Sequence changes in a minibinder designed against Altered inheritance of mitochondria protein 24

The target is Altered inheritance of mitochondria protein 24, mitochondrial.

Target sequence, which may be one domain of the protein: MYLITTSIEINAPPATVREKFLDFPAISKYSSNGFIRSISPVDPTKPSIELQPGDKLNVCAGYGKMKFSPVVSSNTPSMFSWIGSIPGIFTGEHMFRFEEIPTSGQEQSRTRLVHEERFTGLLSFLMGGGFLASYVGLGEDSRKGFDGFNHDLKSWVEEERTE

Starting minibinder sequence: YNDNAQPLIYALYNGAKDNKKFADEAIKRIAAKAKAVDVDSEKFRYLKAFLILAFEIKNGSKVKSKDDAVDFFYDELEDDDDSLAYKIMKSL

The predicted pose of the binder on its target:
Amino acid sequence: MYLITTSIEINAPPATVREKFLDFPAISKYSSNGFIRSISPVDPTKPSIELQPGDKLNVCAGYGKMKFSPVVSSNTPSMFSWIGSIPGIFTGEHMFRFEEIPTSGQEQSRTRLVHEERFTGLLSFLMGGGFLASYVGLGEDSRKGFDGFNHDLKSWVEEERTE
Amino acid sequence: YNDNAQPLIYALYNGAKDNKKFADEAIKRIAAKAKAVDVDSEKFRYLKAFLILAFEIKNGSKVKSKDDAVDFFYDELEDDDDSLAYKIMKSL
């Protein structure tokens, strides 16, 4: 098992952050050169808010180098996630959690966006940090890619709040 | 076919194309996994294709890009001839 985990604090309530994230067509505007290039439902008639576990996505990630069709695993007020797998060989779970940062008084809550991917299965070692210790670039590049996307989303969400 | 192999293909190509130590370790570990599964299984088909891809990235000239790696992988996945995979596994 190998886990990539990143987080960032966003000055907006979780529902606002989630709403902006689920506006998938906007990704090309706010993260045009980032790690995640596009997310779209395979069924073009289904709004992203209505996606259910088992619904298929088209995802372009890895700075445009990885194109795959995972399935939604969670779409709740606190989490959006998908799973891509080769049964018995490899499972990648990609997760966005919208965690509330409590505030006092009448302040709007803020969000801790937790952005993770968990790899399991017989070939998950190809993604693993221990295997990658002598090849730090792949592991570090993936973490940098997640951090970059998180920052782009943060800027997008916070820019609209100040306008 | 199952395009969820692409993140693994990308990881293998990106790691192995400029790093023979990565390629050597990947070949060794994929081969060990392939030896431990039923040769008639779908798992073996995928492990064989990944093994031959890793070997080609390290030793051959047919894979010069990520797109080449994807094409090569799926060609090997559809290939019923296991003889090269067995030769590679024997050499380890």
């Amino acid at each position: 098992m190998y886990l990539i985990t990143t987080s960032i604090e966003i000055n907006a309530p979780p529902a606002t952050v989630r709403e902006k994230f689920l506006d998938f067509p906007a990704i090309s505007k706010y993260s045009s050169n980032g790690f995640i290039r596009s997310i779209s439902p395979v069924d073009p008639t289904k709004p992203s808010i209505e996606l259910q576990p088992g619904d298929k996505l088209n995802v372009c990630a890895g700075y445009g180098k990885m194109k795959f069709s995972p399935v939604v695993s969670s779409n709740t007020p606190s989490m959006f996630s998908w799973i891509g797998s080769i049964p018995g060989i490899f499972t990648g779970e990609h997760m966005f959690r919208f965690e509330e940062i409590p505030t006092s008084g009448q302040e709007q809550s803020r969000t801790r966006l937790v952005h993770e991917e968990r790899f399991t299965g017989l070939l998950s070692f190809l993604m693993g940090g221990g295997f990658l210790a002598s090849y730090v670039g792949l592991g570090e590049d993936s973490r940098k890619g997640f951090d970059g996307f998180n920052h782009d989303l943060k800027s997008w969400v916070e820019e609209e709040r100040t306008e | 076919y199952n395009d969820n192999a692409q993140p693994l293909i990308y990881a293998l190509y990106n790691g192995a194309k400029d790093n023979k130590k990565f390629a050597d370790e990947a070949i060794k570990r994929i081969a060990a996994k392939a030896k431990a599964v039923d040769v008639d299984s779908e798992k073996f088909r995928y492990l064989k294709a990944f093994l031959i891809l890793a070997f080609e990235i390290k030793n051959g000239s047919k894979v010069k890009s990520k797109d080449d790696a994807v094409d090569f992988f799926y060609d090997e996945l559809e290939d019923d001839d296991d003889s090269l995979a067995y030769k590679i596994m024997k050499s380890l």

All structures and binding effects described here are computational predictions, not measurements.

The first mutant has aspartate in place of Ile30, a residue of the binder's second helix that only grazes target Leu123 and Phe125. Its predicted binding strength is far lower than that of the starting design. No reliable bound arrangement emerges, plausibly because a charge is costly beside these nonpolar side chains or disturbs the binder's own packing. The starting design is kept.

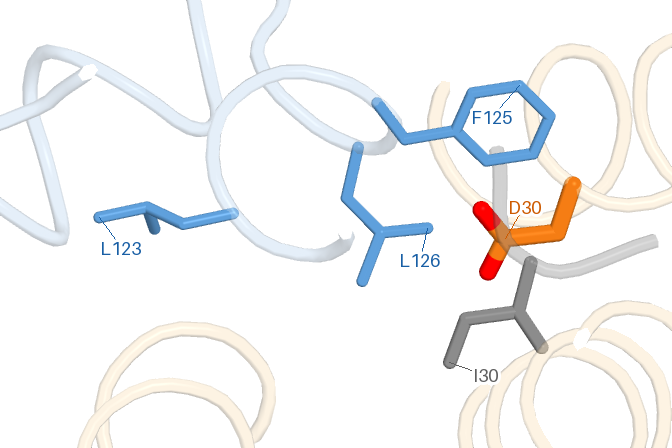
Aspartate (orange) in place of binder Ile30 (gray), with target Leu123, Phe125 and Leu126 (blue). Each close-up shows one of several predicted models, with close polar atoms joined by dashes; a bond that most other predictions lack is treated as absent in the text.

The next mutant has glutamate in place of Asp3 and histidine in place of Glu25. Asp3, in the first helix, lies against target Phe68 and Ser69 and hydrogen-bonds to that serine's backbone and side chain; Glu25, in the second, touches target Phe131. Computed against the starting design, the outcome is negative for binding. Glu3 keeps only the bond to the serine side chain, while His25 still meets Phe131. The longer acid may fit less well, but the effects cannot be separated.

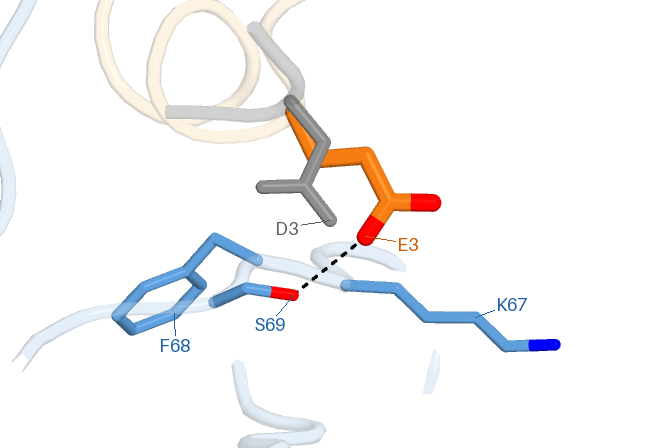
Glutamate in place of binder Asp3, with target Lys67, Phe68 and Ser69.

Phenylalanine in place of Pro7 alters a first-helix residue that rests on target Met66 and Phe68. The change makes for a worse predicted binder. The ring keeps both contacts and also reaches target Phe90, so the loss may reflect an awkward fit of its rigid bulk.

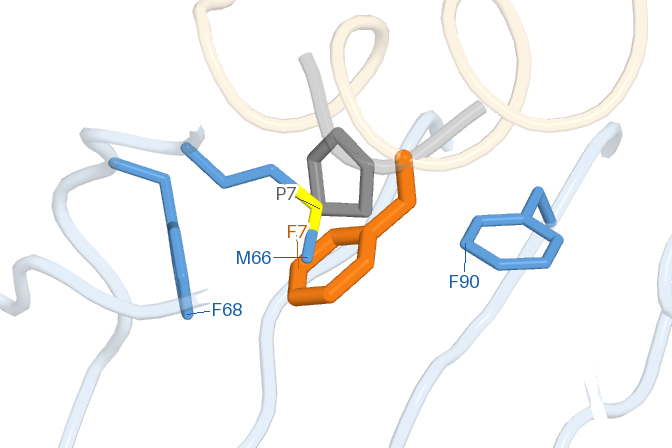
Phenylalanine in place of binder Pro7, with target Met66, Phe68 and Phe90.

Proline in place of Ala11 comes together with phenylalanine in place of Lys66. Ala11, in the first helix, touches target Met127, and binder Lys66, in the fourth, lies against target Lys65 and hydrogen-bonds to its backbone. Predicted binding is stronger than for the starting design, and this mutant becomes the best design so far. Pro11 meets target Leu126 as well as Met127, while Phe66 gives up the hydrogen bond and covers target Lys65 and Met66. Added nonpolar contact at either site could account for the gain.

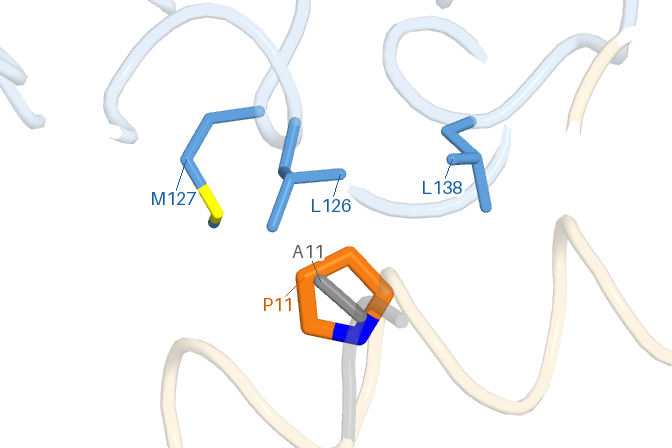
Proline in place of binder Ala11, with target Leu126, Met127 and Leu138.

Aspartate in place of Leu8 changes a first-helix side chain seated among target Phe90, Leu123 and Leu126. Relative to the best design so far, the computed outcome is strongly negative for binding. The mutant cannot be placed on the target with confidence, probably because a carboxylate would shed its water in this hydrophobic patch without finding a polar partner.

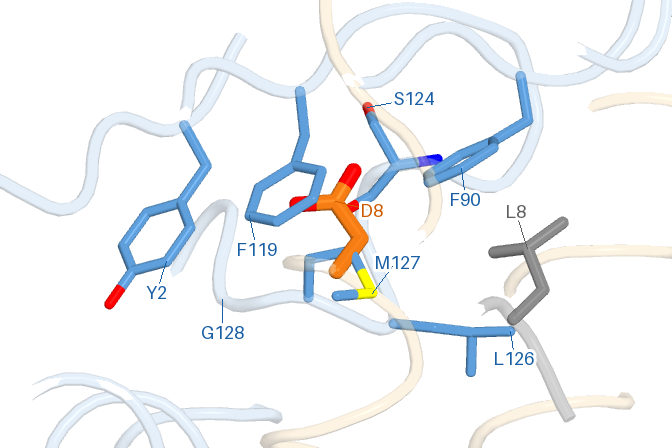
Aspartate in place of binder Leu8, laid onto the earlier design's pose, with target residues including Phe90, Phe119, Leu126 and Met127.

Valine in place of Tyr46 shortens a third-helix residue lying on target Ile86 and Ile89. The predicted result is an essentially unchanged binder, and tyrosine stays. Valine touches the same isoleucines, suggesting that neither the ring nor its hydroxyl is needed here.

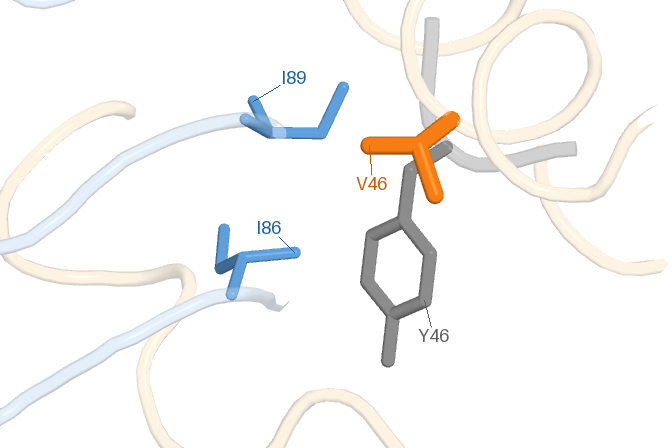
Valine in place of binder Tyr46, with target Ile86 and Ile89.

Valine in place of Asn19 falls in the loop between the first two helices, where the asparagine contacts target Tyr135 and Val136. Modelled binding is far weaker than for the best design so far, and no dependable complex forms. The contacts alone do not explain this. Asparagine can adopt backbone angles that β-branched valine resists, so the loop's shape may be at stake.

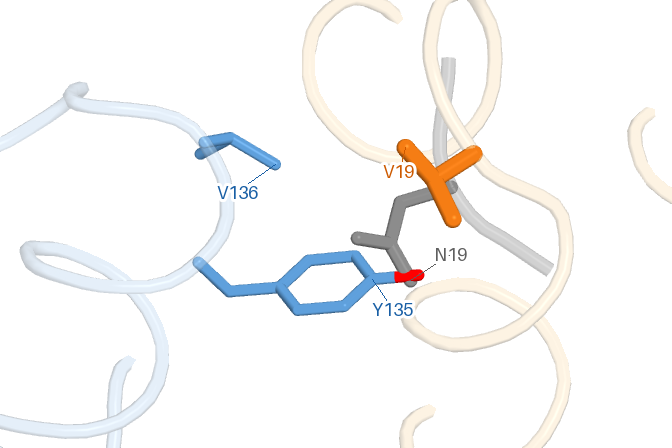
Valine in place of binder Asn19, with target Tyr135 and Val136.

Another mutant has tyrosine in place of Leu12, which contacts target Leu126 from the first helix. Computed against the best design so far, the effect on binding is sharply negative. The binder's position becomes uncertain, perhaps because the larger, polar-tipped ring does not fit the space that leucine fills.

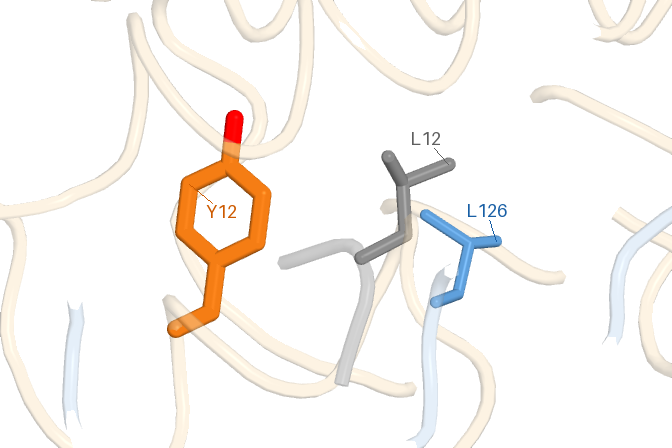
Tyrosine in place of binder Leu12, laid onto the earlier design's pose, with target Leu126.

Valine in place of Arg29 replaces a second-helix side chain that leans on target Phe125. This is predicted to make a worse binder, and arginine stays. Valine still touches Phe125, although its short side chain may cover the ring less fully.

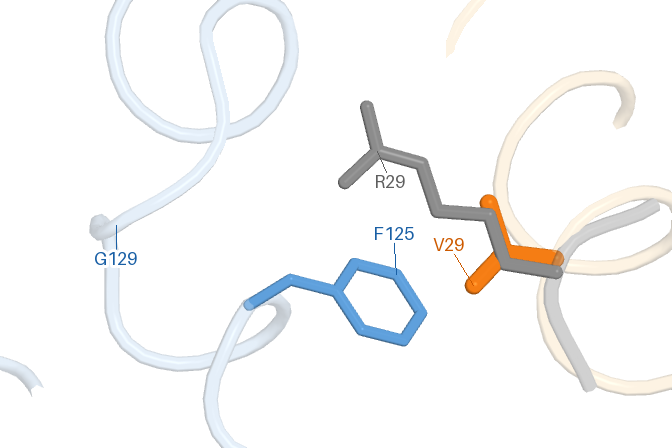
Valine in place of binder Arg29, with target Phe125 and Gly129.

Isoleucine in place of Pro7 revisits a position that now touches target Met66, Phe68 and Phe90. Predicted binding strength is higher than for the best design so far, and the change is carried forward. Ile7 contacts target Phe68, Gly84 and Phe90. In the third helix, binder Lys43 and Leu47 gain target Leu122, while some contact with target Ile86 and Ile89 lapses. Given the phenylalanine result, a medium-sized aliphatic group seems to fit between these target rings better than another ring does.

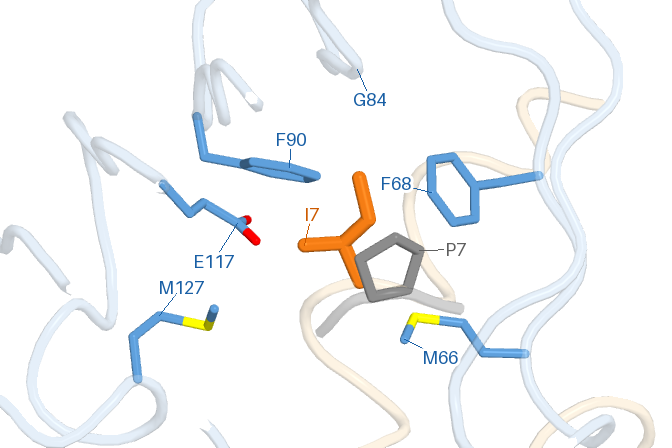
Isoleucine in place of binder Pro7, with target residues including Met66, Phe68, Gly84 and Phe90.

Phenylalanine in place of Asn4 is paired with tryptophan in place of Ile7, both in the first helix. Asn4 rests on target Gly84 and Ser85 and hydrogen-bonds to the Ser85 backbone; Ile7 meets target Phe68, Gly84 and Phe90. The computed outcome is strongly negative for binding relative to the best design so far. Both rings make broad contact, Phe4 extending to target Phe68, Phe90 and Thr91, and Trp7 as far as target Phe35, Glu117 and Phe119. Crowding, or loss of the asparagine's hydrogen bond, may outweigh the added surface.

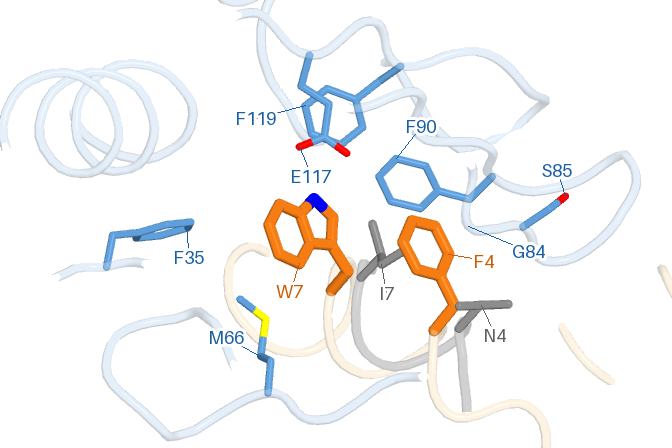
Tryptophan and phenylalanine in place of binder Ile7 and Asn4, with target residues including Phe35, Met66, Ser85 and Phe90.

The next mutant has phenylalanine in place of Gly15, a first-helix residue just within reach of target Leu138, and aspartate in place of Tyr46, which lies on target Ile86 and Ile89. Together they make for a binder of about the same predicted strength, and neither is kept. Phe15 spreads over target Phe125, Leu126, Leu132, Val136 and Leu138, whereas Asp46 nearly loses the isoleucines. A gain at one site may offset a loss at the other, or both may matter little.

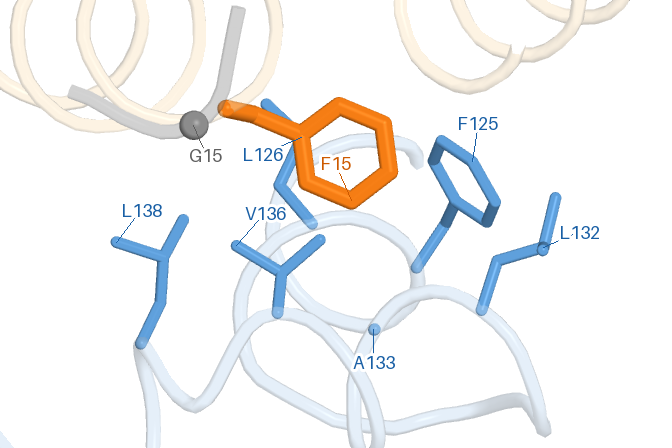
Phenylalanine in place of binder Gly15, with target residues including Phe125, Leu126, Leu132 and Leu138.

Isoleucine in place of Arg29 again changes the residue resting on target Phe125. Predicted binding is about level with the best design so far, which is retained. Isoleucine maintains the contact. Its extra carbon may supply coverage that valine lacked, though the two were tried in different backgrounds.

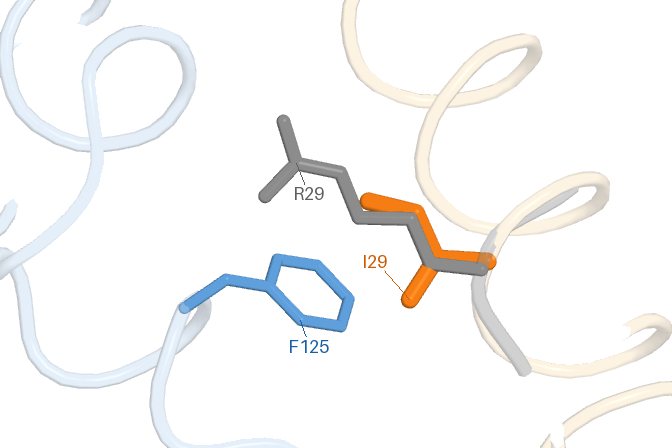
Isoleucine in place of binder Arg29, with target Phe125.

Asparagine in place of Asp3 accompanies methionine in place of Lys33. Asp3 touches target Phe68 and hydrogen-bonds to target Ser69, while Lys33, in the second helix, only brushes target Leu122 and Leu123. Computed against the best design so far, the outcome is roughly flat, and the pair is set aside. Asn3 preserves the hydrogen bonds, suggesting that the charge is dispensable. Met33 settles against target Leu122, Leu123 and Phe125 without evident net benefit.

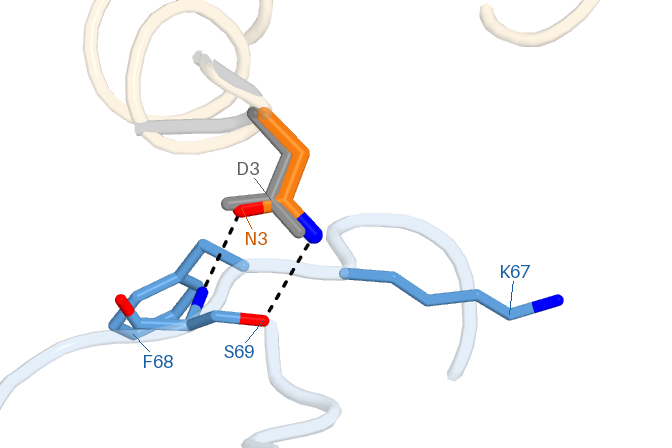
Asparagine in place of binder Asp3, with target Lys67, Phe68 and Ser69.

Arginine in place of Asn4 is combined with tryptophan in place of Phe50. Asn4 sits on target Gly84 and Ser85, and Phe50, in the third helix, on target Leu123. The pair makes for a far worse predicted binder. Arg4 hydrogen-bonds to the backbones of target Ser69 and Ser85, and Trp50 shifts to target Leu122 and Leu126, while binder Asn2, Gln6 and Leu8 each give up an interaction. Either larger side chain may unseat the first helix.

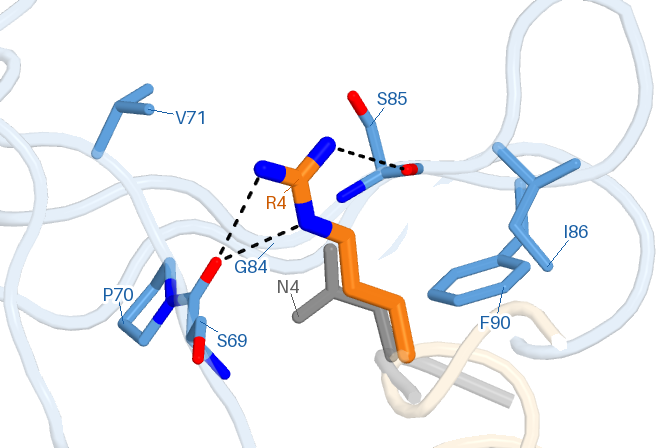
Arginine in place of binder Asn4, with target residues including Ser69, Gly84 and Ser85.

Valine in place of Asn2 and tryptophan in place of Asn19 change two loop residues. Asn2 hydrogen-bonds to the backbone of target Ser85 and touches target Ile86; Asn19 touches target Val136. Predicted binding strength is far below that of the best design so far. Val2 meets only target Gly84, and Trp19 finds no lasting contact. The earlier valine result casts suspicion on position 19, although this mutant does not isolate it.

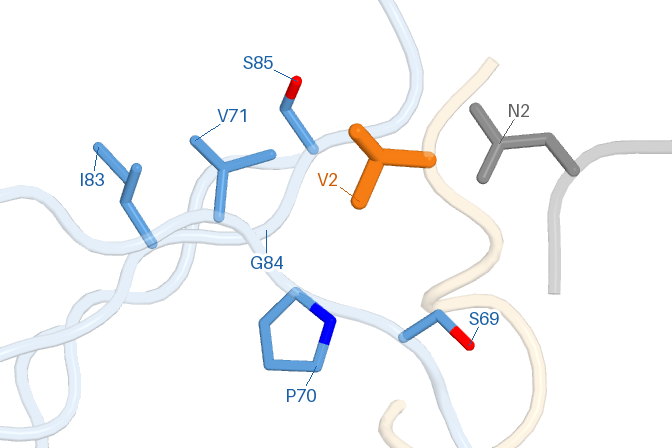
Valine in place of binder Asn2, with the old binder laid onto the new pose and target residues including Ser69, Gly84 and Ser85.

Aspartate in place of Asn2 puts a charge on the residue that meets target Ser85 and Ile86. The computed effect on binding is about neutral, and the best design so far stands. Asp2 has no persistent target contact, and neighbouring Asp3 loses its hydrogen bonds to target Ser69, while binder Asn4 gains one to that serine's backbone. These polar contacts appear able to rearrange at little cost.

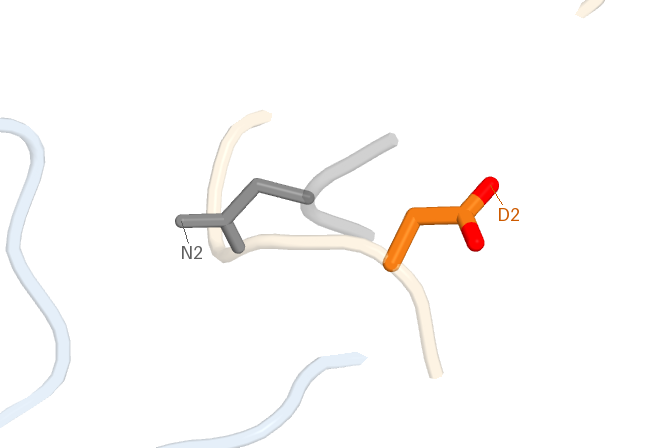
Aspartate in place of binder Asn2, with the old binder laid onto the new pose and no target residue near enough to draw.

Methionine in place of Lys21 and phenylalanine in place of Ile30 both lie in the second helix, where Lys21 skims target Leu132 and Ile30 contacts target Leu123. They make for a better predicted binder and are kept. Met21 lies against Leu132, Phe30 meets target Leu122, and binder Ile7 gains target Met66 and Leu123, while some other contacts lapse. Fuller nonpolar coverage of the target's helices is a likely reason, though neither change can be credited alone.

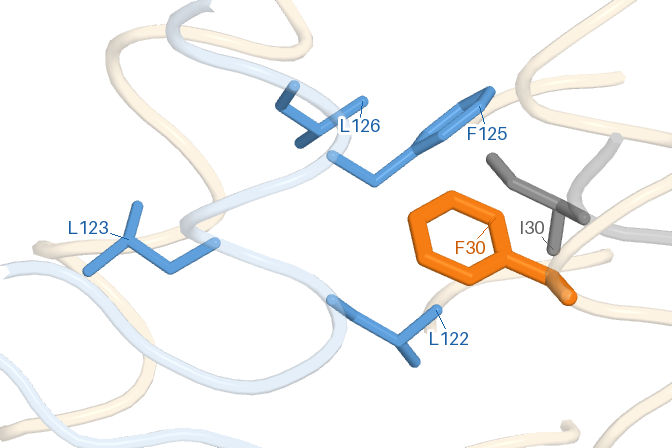
Phenylalanine in place of binder Ile30, with target Leu122, Leu123, Phe125 and Leu126.

This last mutant is the best design overall, differing from the start by Ile7, Pro11, Met21, Phe30 and Phe66. It is predicted to bind far better than the starting design, with a confidently modelled interface.

Final sequence: YNDNAQILIYPLYNGAKDNKMFADEAIKRFAAKAKAVDVDSEKFRYLKAFLILAFEIKNGSKVKSFDDAVDFFYDELEDDDDSLAYKIMKSL

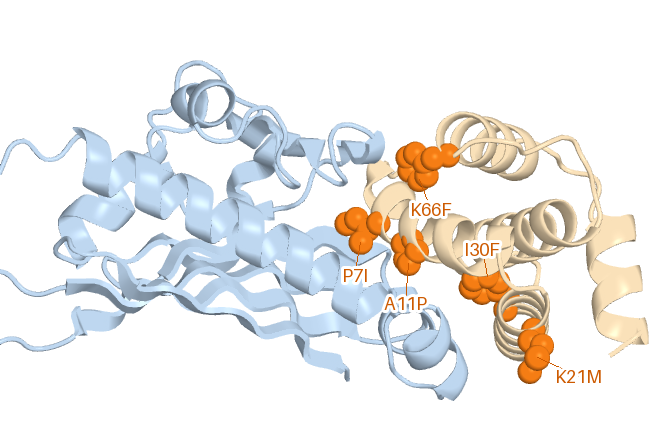
The final complex, with the target pale blue, the binder pale orange and side chains that differ from the start as orange spheres.

The predictions favor a largely hydrophobic binder face spanning the target's strands and helices. At its centre, they favor leucine at binder position 8 and a medium-sized aliphatic residue at 7, together covering target Phe68, Phe90, Leu123 and Leu126. Binder Phe22, never varied, lies across target Leu126, Leu132 and Val136. Nonpolar additions around this core are favored as pairs, Pro11 with Phe66 and Met21 with Phe30. At the edge, compact polar residues at binder positions 3 and 4 hydrogen-bond to target Ser69 and Ser85, with some freedom in the pattern. Position 46 accepts tyrosine or valine, and position 29 accepts arginine or isoleucine but fares worse with valine.

The predictions disfavor aspartate at binder position 8 or 30, aromatic rings at 7, tyrosine at 12, and valine or probably tryptophan in place of loop Asn19. Bulky residues at 4 and tryptophan at 50 are also suspect, though seen only in paired changes. Side chains that fit the available space appear to serve better than those that simply touch more of the target.